Target, the bacterial hemolysin/hemagglutinin-like protein HecA: MKEMAAKVAKKNGWKEVDKDIKSKNVGRKIYTDGKNYYSLDTQHGRFEMQNKRGKHQGEIDMDLNKITNKPADKSGRHDINVK

Starting antibody Fv: VH: QVQLVQSGAEVKKPGSSVKVSCKASGGSIITSDISWVRQAPGQGLEWMGWINPQFGDTNYAQKFQGRVIITADESSNTAYMELNSLKSEDTAVYYCAKEMTAQLIGGKYTWFDVYDIWGQGTMVTVSS VL: DIVLTQTPLSLPVSLGDQASISCRSSQSLLDSKGNNNLHWYLQKPGQSPKLLIYKASNRYSGVPDRFSGSGSGTDFTLKISRVEAEDLGVYFCSQEDEEDIVTFGAGTKLELK

Predicted structure:
Amino acid sequence: MKEMAAKVAKKNGWKEVDKDIKSKNVGRKIYTDGKNYYSLDTQHGRFEMQNKRGKHQGEIDMDLNKITNKPADKSGRHDINVK
Amino acid sequence: QVQLVQSGAEVKKPGSSVKVSCKASGGSIITSDISWVRQAPGQGLEWMGWINPQFGDTNYAQKFQGRVIITADESSNTAYMELNSLKSEDTAVYYCAKEMTAQLIGGKYTWFDVYDIWGQGTMVTVSS
Amino acid sequence: DIVLTQTPLSLPVSLGDQASISCRSSQSLLDSKGNNNLHWYLQKPGQSPKLLIYKASNRYSGVPDRFSGSGSGTDFTLKISRVEAEDLGVYFCSQEDEEDIVTFGAGTKLELK
């Protein structure tokens, strides 16, 4: 899963987040394209999308197709800490 | 360089609605957030809300919650602000503003949370 | 919401004077990364606002070096070392808080004596 995610990130020009953000989200693999954040869901083999504030916006598969029955989770459980 | 061009001035009656457009050229609208800011005659700047044009997520100032709808259309490279139930105190110039695009510094993206590109403004006059 | 208080509201000057404008925040704007998230805009007569200074002290591209920003936490200053005619207008400070709410100061009008 992590190896596939790294290939997707490289193909799409995503960069891994800096060490400060990594330390605030231990155990999460997180990338950014300068617009949004993408955190790896290793259990389902897809990405959770977050905005610049780290707030969850939905999910995409490894081909970057939106998963239409997985909307933004307002509970904060799928947010990331980017402060 | 991205430029924002807004729709023309409007005169509206109380109780009606207005929808102002904000078209980007020279770059894509989805690269950063778009805010709407208004300025009543002789007054300061009042933030209304922003949109993430890629996902459609919005955040509105409490004063406008329930009256404002901000949308974006990637295919036309245009953002919109709709204000409903207009009152005379809504008479103002309405600006769209694009957030400064994140910079790639040392292989890492850095966000600035500032608005470096502004539309020319759209005068909306609400009078009976 | 974070309140930004600007002083003075009107600042009469002669060309060539130094000018100093204050912005005070109801809460600290210093973030965990050491950035002060206070920004300055200039609105010239009849024009849209333009970004001058971001994160307290950084000049935006094309802004002359006679403009400088300083301060930390709740207390911020914009200085113009030698006022020129194109510097006249209204200066606004601004911030965006942790809940993505943007607020502006009321503005300081820089005008000729």

The site comprised HecA loops around Lys15–Asp18, Asp33–Asn36 and Asn51–Lys55, adjoining strand and helix residues, and Lys83. Heavy- and light-chain residues carry the prefixes H: and L:, target residues have none, and numbering is sequential along each chain. No antibody was made or assayed; all structures and binding effects were predicted.

The first mutant had glutamate in place of H:Lys108 and threonine in place of H:Tyr109. The predicted outcome for target engagement was a loss. These CDR-H3 residues had rested against Asp18 and Thr32–Gly34, respectively, and the mutant could not be placed reliably. Repulsion from Asp18 or loss of the ring may have contributed.

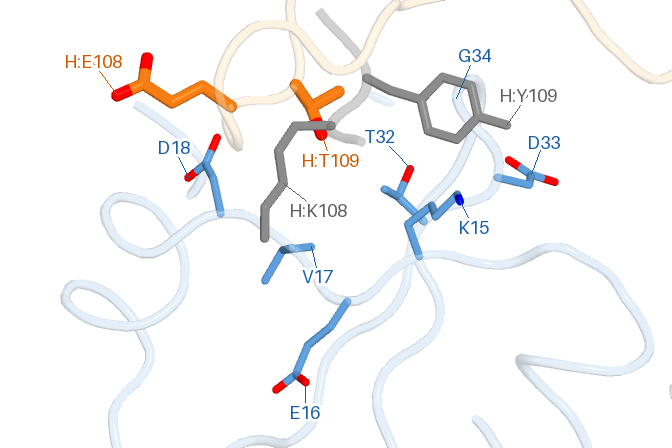
Glutamate in place of H:Lys108 and threonine in place of H:Tyr109 (old side chains gray, new orange), with target Lys15–Asp18 and Thr32–Gly34 in blue. These views use one predicted model apiece and draw its polar contacts as dashes; the text goes by what most predictions agree on, which may be fewer bonds.

What valine in place of H:Glu99 did was sharply reduce predicted binding. This CDR-H3 glutamate had formed a salt bridge with Lys52, and no dependable pose emerged for the mutant. A branched, nonpolar side chain may have fitted poorly beside the lysine's charge.

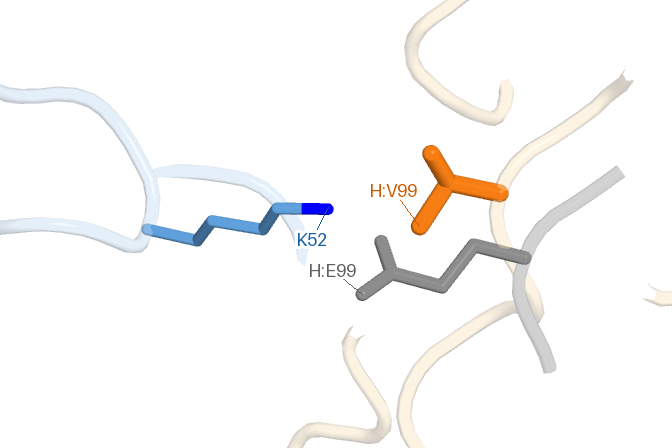
Valine in place of H:Glu99, with Lys52.

Per the model, threonine in place of H:Ile30 with serine in place of H:Lys108 probably left recognition intact. Position H:30, in CDR-H1, still grazed Lys35, while serine only brushed Asp18. Arg53 exchanged some contacts, gaining H:Asp33 and H:Trp50 as partners. The starting design was retained.

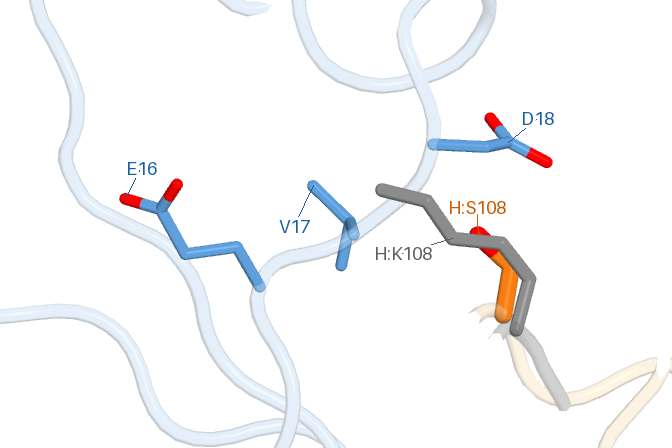
Serine in place of H:Lys108, with Glu16–Asp18.

With glutamate in place of H:Tyr109 and leucine in place of L:Asp100, the computed outcome was a large loss of engagement. The tyrosine had covered Thr32–Gly34, and the CDR-L3 aspartate had paired with Arg53. No reliable complex was obtained, perhaps because an acid now faced Asp33 and leucine could not form the salt bridge.

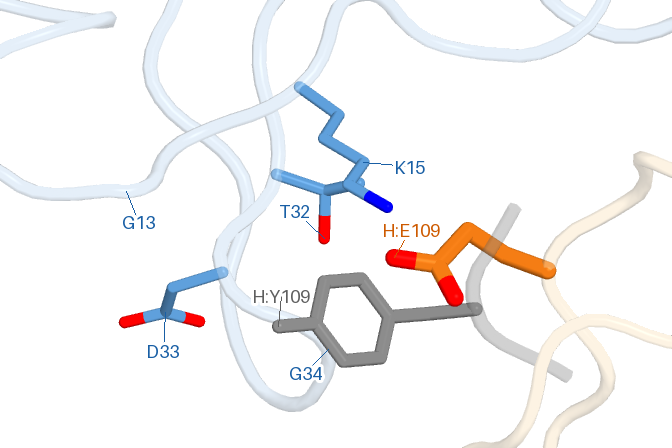
Glutamate in place of H:Tyr109, with Lys15 and Thr32–Gly34.

Threonine in place of H:Asp57 and tryptophan in place of H:Asp113 essentially left predicted binding as it was. In CDR-H2, threonine turned a marginal contact with Gln57 into a hydrogen bond. In CDR-H3, packing against Lys52, Arg53 and Lys83 replaced salt bridges to the first two, possibly an even trade. Neither substitution was kept.

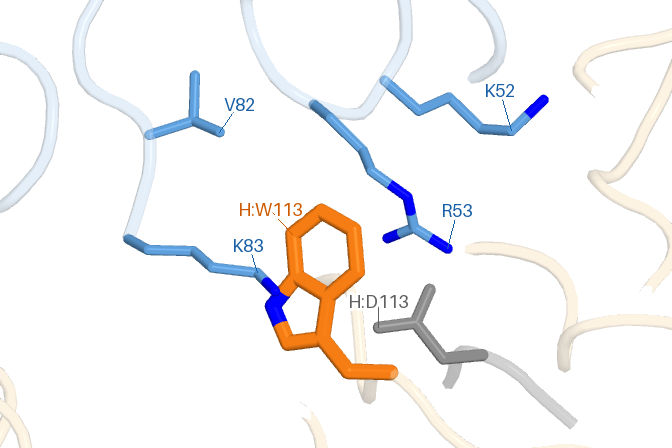
Tryptophan in place of H:Asp113, with Lys52, Arg53 and Lys83.

Aspartate in place of H:Asn52, alanine in place of H:Gln54 and histidine in place of L:Lys33 probably preserved recognition, according to the model. In CDR-H2, H:52 lost its hydrogen bond to Asn36 and H:54 its faint contacts. In CDR-L1, L:33 switched from Lys83 to packing and hydrogen bonding with Asp20, which may have compensated. The mutant was set aside.

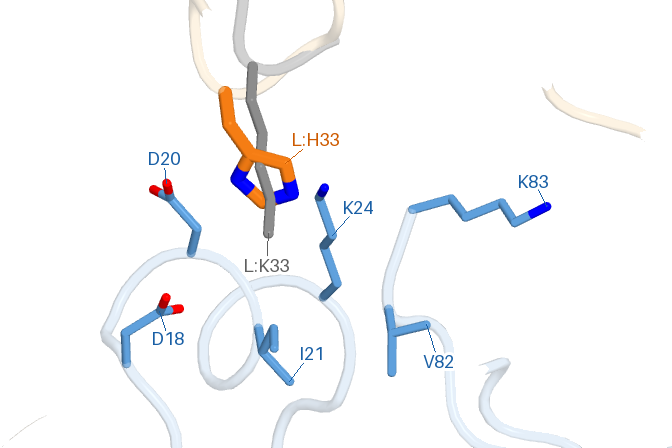
Histidine in place of L:Lys33, with Asp18, Asp20, Lys24 and Lys83.

For glycine in place of H:Glu99 and asparagine in place of H:Gly107, the predicted outcome was no change in engagement. The Lys52 salt bridge and a glancing Lys15 contact disappeared, while the H:Phe112 backbone gained a hydrogen bond to Lys52. The bridge thus appeared dispensable, suggesting that valine's own shape or chemistry had caused the earlier loss. Neither substitution was adopted.

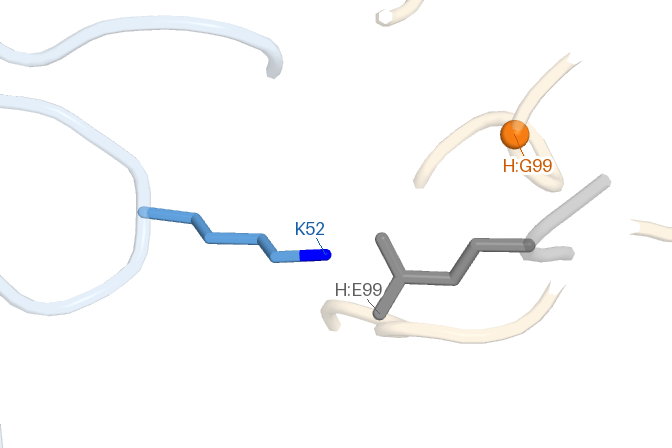
Glycine in place of H:Glu99, with Lys52.

What glutamate in place of H:Asp57 and lysine in place of L:Glu96 did was boost predicted binding. Where aspartate had only grazed Gln57, the longer glutamate hydrogen-bonded to Asn51. The CDR-L3 lysine gave up an Arg53 salt bridge and brought positive charge near Lys52 and Arg53, normally a penalty. Arg53 also lost H:Asp113 but engaged H:Asp33 and H:Trp50. Neutral mutants had shown the same exchange, so the contacts did not fully explain the gain. This became the best design so far.

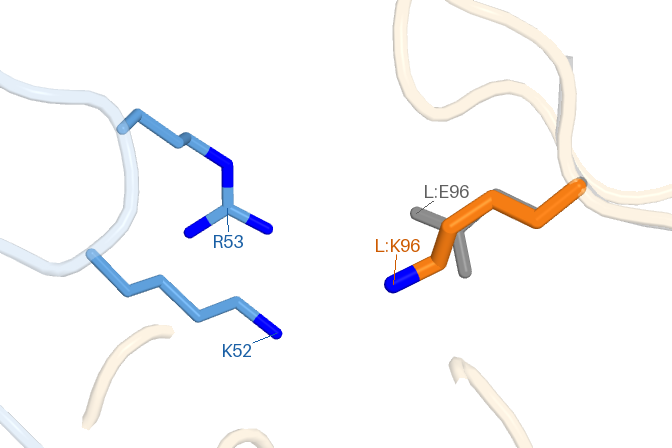
Lysine in place of L:Glu96, with Lys52 and Arg53, the old binder superimposed on the new pose.

On that background, tyrosine in place of H:Phe55, aspartate in place of H:Glu57 and glutamine in place of H:Trp111 probably impaired recognition severely, per the model. The CDR-H2 ring kept Asn36, Met49 and Gln57 but lost Asn51, to which aspartate still hydrogen-bonded. Glutamine retained tryptophan's bond to the Gly34 backbone without its packing on Thr32, Gly34, Lys35, Tyr37 and Lys52. The H:Asp33–Arg53 bridge also broke, and no single substitution could be blamed.

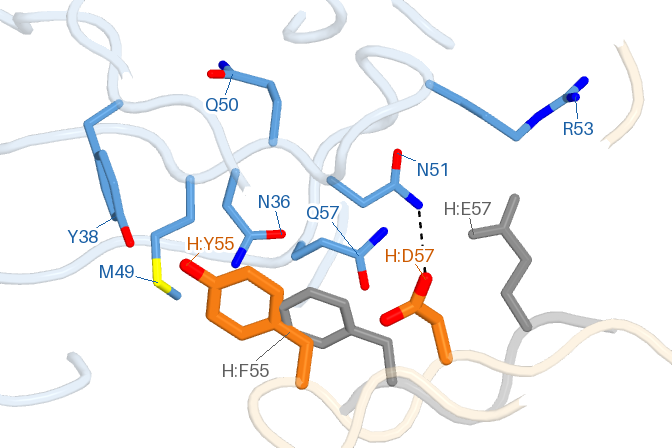
Tyrosine in place of H:Phe55 and aspartate in place of H:Glu57, with Asn36, Met49, Asn51 and Gln57.

The modelled outcome of arginine in place of H:Asp33 and leucine in place of H:Phe55 was a large loss of engagement. The CDR-H1 aspartate had bridged Lys52 and Arg53, and the ring had lain against Asn36, Met49, Asn51 and Gln57. The mutant's pose was uncertain; charge repulsion and reduced packing were both plausible causes.

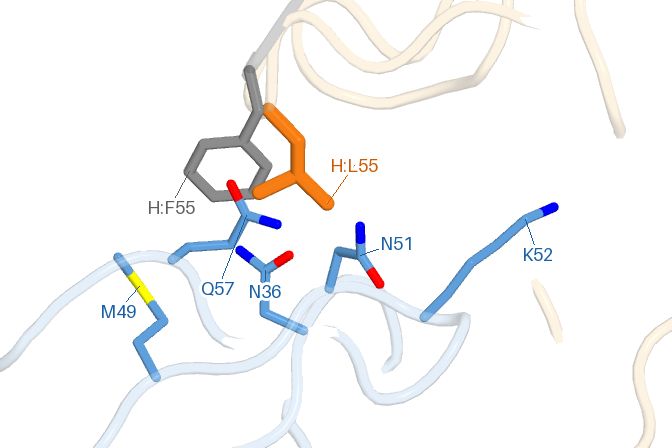
Leucine in place of H:Phe55, overlaid on the earlier design's pose, with Asn36, Met49, Asn51 and Gln57.

The net effect of leucine in place of H:Ile30, arginine in place of H:Lys108 and tyrosine in place of H:Asp113 was to reduce predicted binding. Position H:30 still skimmed Lys35. Arginine stayed against Asp18 but lacked lysine's hydrogen bond to the Glu16 backbone. Tyrosine exchanged a Lys52 salt bridge for packing on Lys52 and Arg53 and a hydrogen bond to the latter. Arg53 lost H:Asp33 and H:Trp50, which may have outweighed these additions.

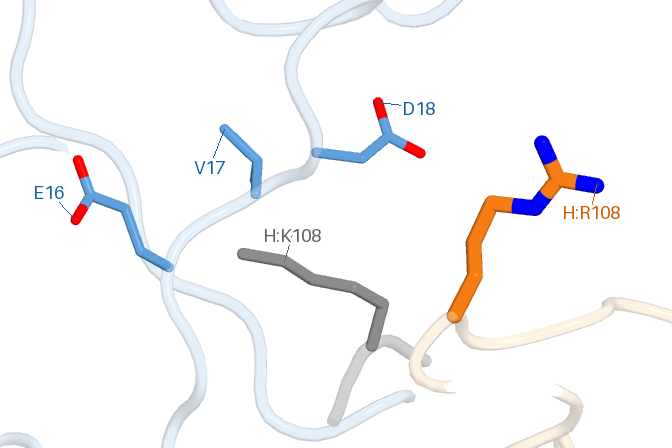
Arginine in place of H:Lys108, with Glu16–Asp18.

Per the model, lysine in place of L:Glu99 probably left recognition intact. This CDR-L3 glutamate had scarcely reached Lys83 and the lysine made no lasting contact, consistent with a peripheral position. It was not retained.

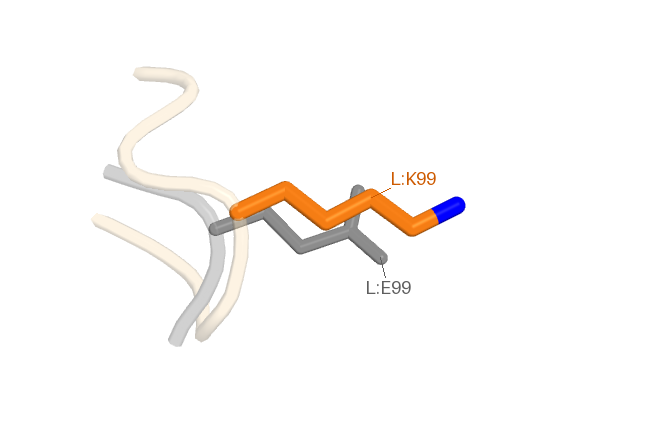
Lysine in place of L:Glu99, with no target residue near enough to draw.

With aspartate in place of H:Glu57, serine in place of H:Lys108 and lysine in place of L:Glu99, the computed outcome was unchanged engagement. Hydrogen bonds to Asn51 and the Glu16 backbone were lost, so neither seemed essential. Serine still met Asp18, and L:Lys99 found no steady partner. The best design so far stood.

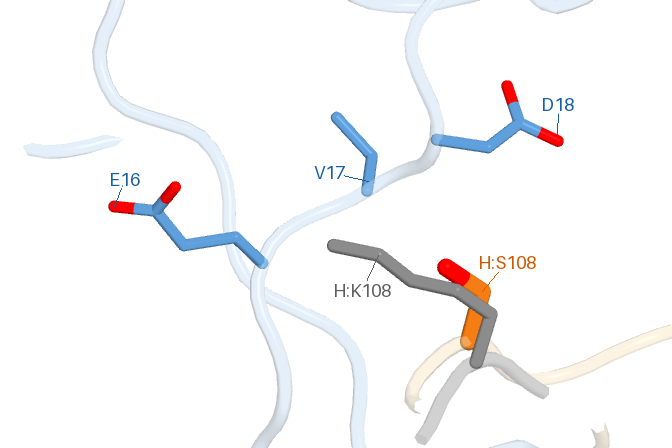
Serine in place of H:Lys108, with Glu16, Val17 and Asp18.

What tyrosine in place of H:Lys108 did was strengthen predicted binding. Lysine had touched Asp18 and bonded to the Glu16 backbone, whereas the ring lay along Glu16, Val17 and Asp18. A broad, flat surface apparently suited this stretch better than a flexible cation, despite the nearby acids. This lone substitution was carried forward.

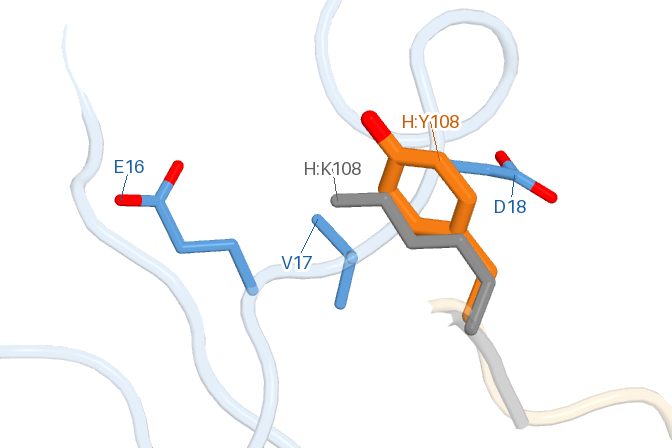
Tyrosine in place of H:Lys108, with Glu16–Asp18.

Glutamine in place of H:Glu57, aspartate in place of H:Gly107 and leucine in place of H:Tyr109 probably weakened recognition greatly, according to the model. Glutamine kept the Asn51 hydrogen bond and added one to Gln57, and H:107 remained at the fringe of Lys15. Leucine held Lys15, Thr32 and Asp33 but no longer covered Gly34. H:Asp33 also lost its salt bridges and H:Trp50 left Arg53, so the damage may have spread beyond the substituted positions.

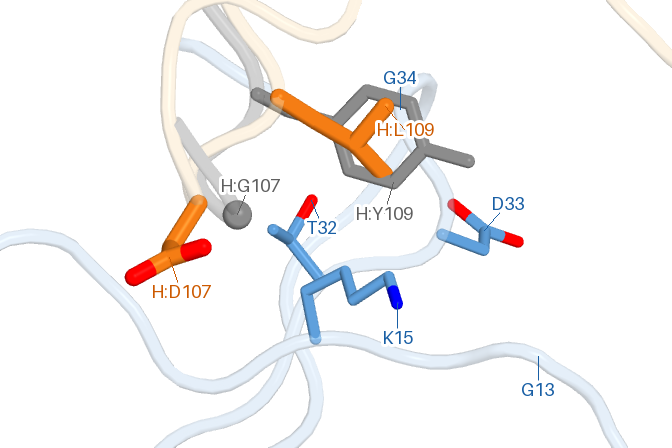
Aspartate in place of H:Gly107 and leucine in place of H:Tyr109, with Lys15 and Thr32–Gly34.

The predicted outcome of glycine in place of H:Asp113 was no change in engagement. A salt bridge to Lys52 vanished, perhaps cheaply because other acids, including H:Asp33, lay near that lysine. The aspartate was kept.

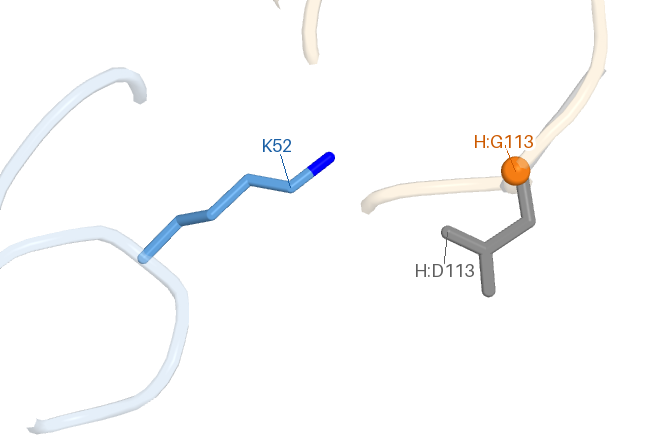
Glycine in place of H:Asp113, with Lys52.

Together, aspartate in place of H:Asn52, phenylalanine in place of H:Tyr109 and glutamine in place of H:Trp111 boosted modelled binding. Position H:52, previously just touching Asn51 and Arg53, formed a salt bridge with Lys35, which also gained hydrogen bonds to H:Gln54 and the H:Ile30 backbone. Phenylalanine preserved tyrosine's packing, and glutamine traded tryptophan's packing for a hydrogen bond to the Gly34 backbone. The Lys35 network may explain the gain, but H:Asp52 and H:Gln111 had each appeared in unimproved mutants, so credit went only to the combination. It became the best design so far.

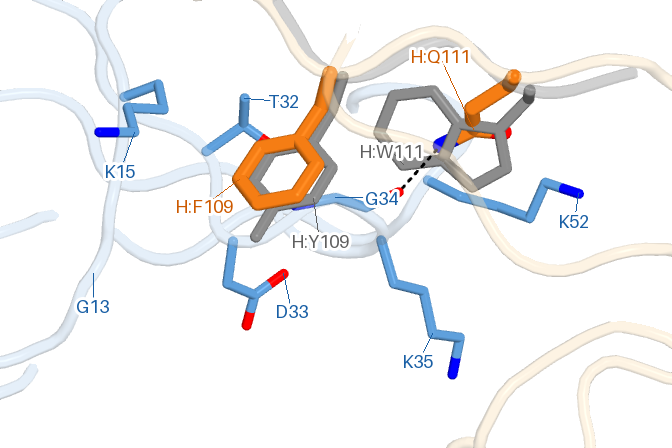
Phenylalanine in place of H:Tyr109 and glutamine in place of H:Trp111, with Lys15, Thr32–Lys35 and Lys52.

Per the model, isoleucine in place of H:Gln54 and tryptophan in place of H:Tyr108 probably impaired recognition severely. Isoleucine leaned on Lys35 but could not reproduce glutamine's hydrogen bonds to Lys35 and Asn36, and the H:Asp52 salt bridge was lost. Tryptophan kept Val17 and Asp18 and reached Glu16, making the disrupted polar network the likelier, though unproven, cause.

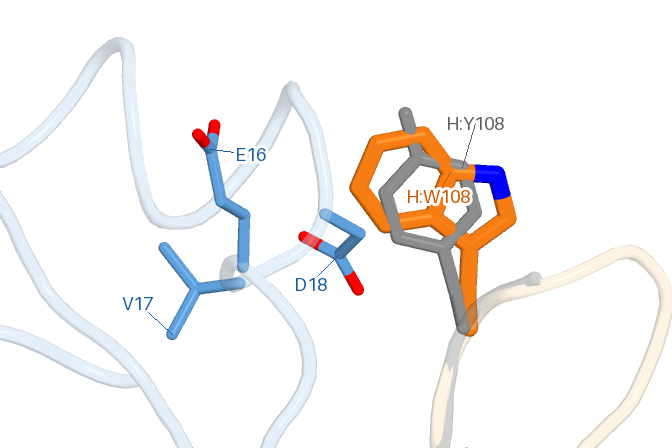
Tryptophan in place of H:Tyr108, with Glu16–Asp18.

The best design overall carried H:Asp52, H:Glu57, H:Tyr108, H:Phe109, H:Gln111 and L:Lys96. Its interface was modelled with confidence, and it was predicted to bind far better than the starting antibody.

Final Fv: VH: QVQLVQSGAEVKKPGSSVKVSCKASGGSIITSDISWVRQAPGQGLEWMGWIDPQFGETNYAQKFQGRVIITADESSNTAYMELNSLKSEDTAVYYCAKEMTAQLIGGYFTQFDVYDIWGQGTMVTVSS VL: DIVLTQTPLSLPVSLGDQASISCRSSQSLLDSKGNNNLHWYLQKPGQSPKLLIYKASNRYSGVPDRFSGSGSGTDFTLKISRVEAEDLGVYFCSQKDEEDIVTFGAGTKLELK

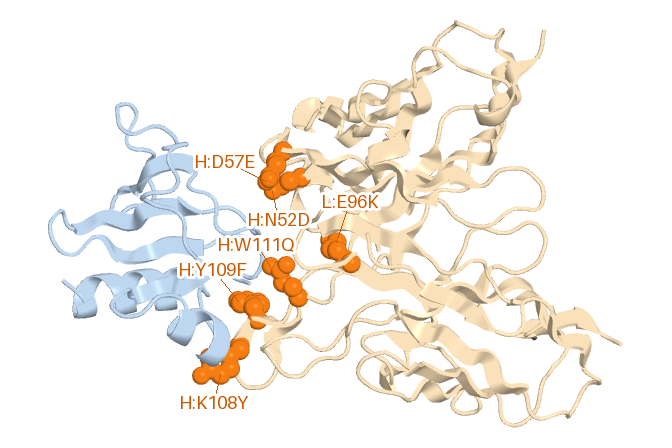
The whole final complex, with HecA pale blue, the antibody pale orange and substituted side chains as orange spheres.

Overall, the predictions favored aromatic rings in CDR-H3: tyrosine at H:108 against Val17 and Asp18, the only gain traced to one substitution, and phenylalanine or tyrosine at H:109 across Lys15 and Thr32–Gly34. Around the basic residues they favored acids and hydrogen-bonding partners. H:Asp52 and H:Gln54 held Lys35, with H:Gln111 on the neighboring backbone. H:Asp33 spanned Lys52 and Arg53, supported by H:Glu99, H:Trp50 and L:Asp100. H:Glu57 reached Asn51 and Lys55, beside H:Phe55 on Asn36, Asn51 and Gln57.

The predictions disfavored valine at H:99 and, within combined mutants, nonaromatic residues at H:109, arginine at H:33, replacements of H:Phe55, and aliphatic residues at H:54 or L:100. Charge pairing alone was a poor guide, since the salt bridges of H:Glu99, H:Asp113 and L:Glu96 could each be given up in some setting. By contrast, once the H:Asp33–Arg53 bridge had formed, every mutant that lost it was predicted to bind less well.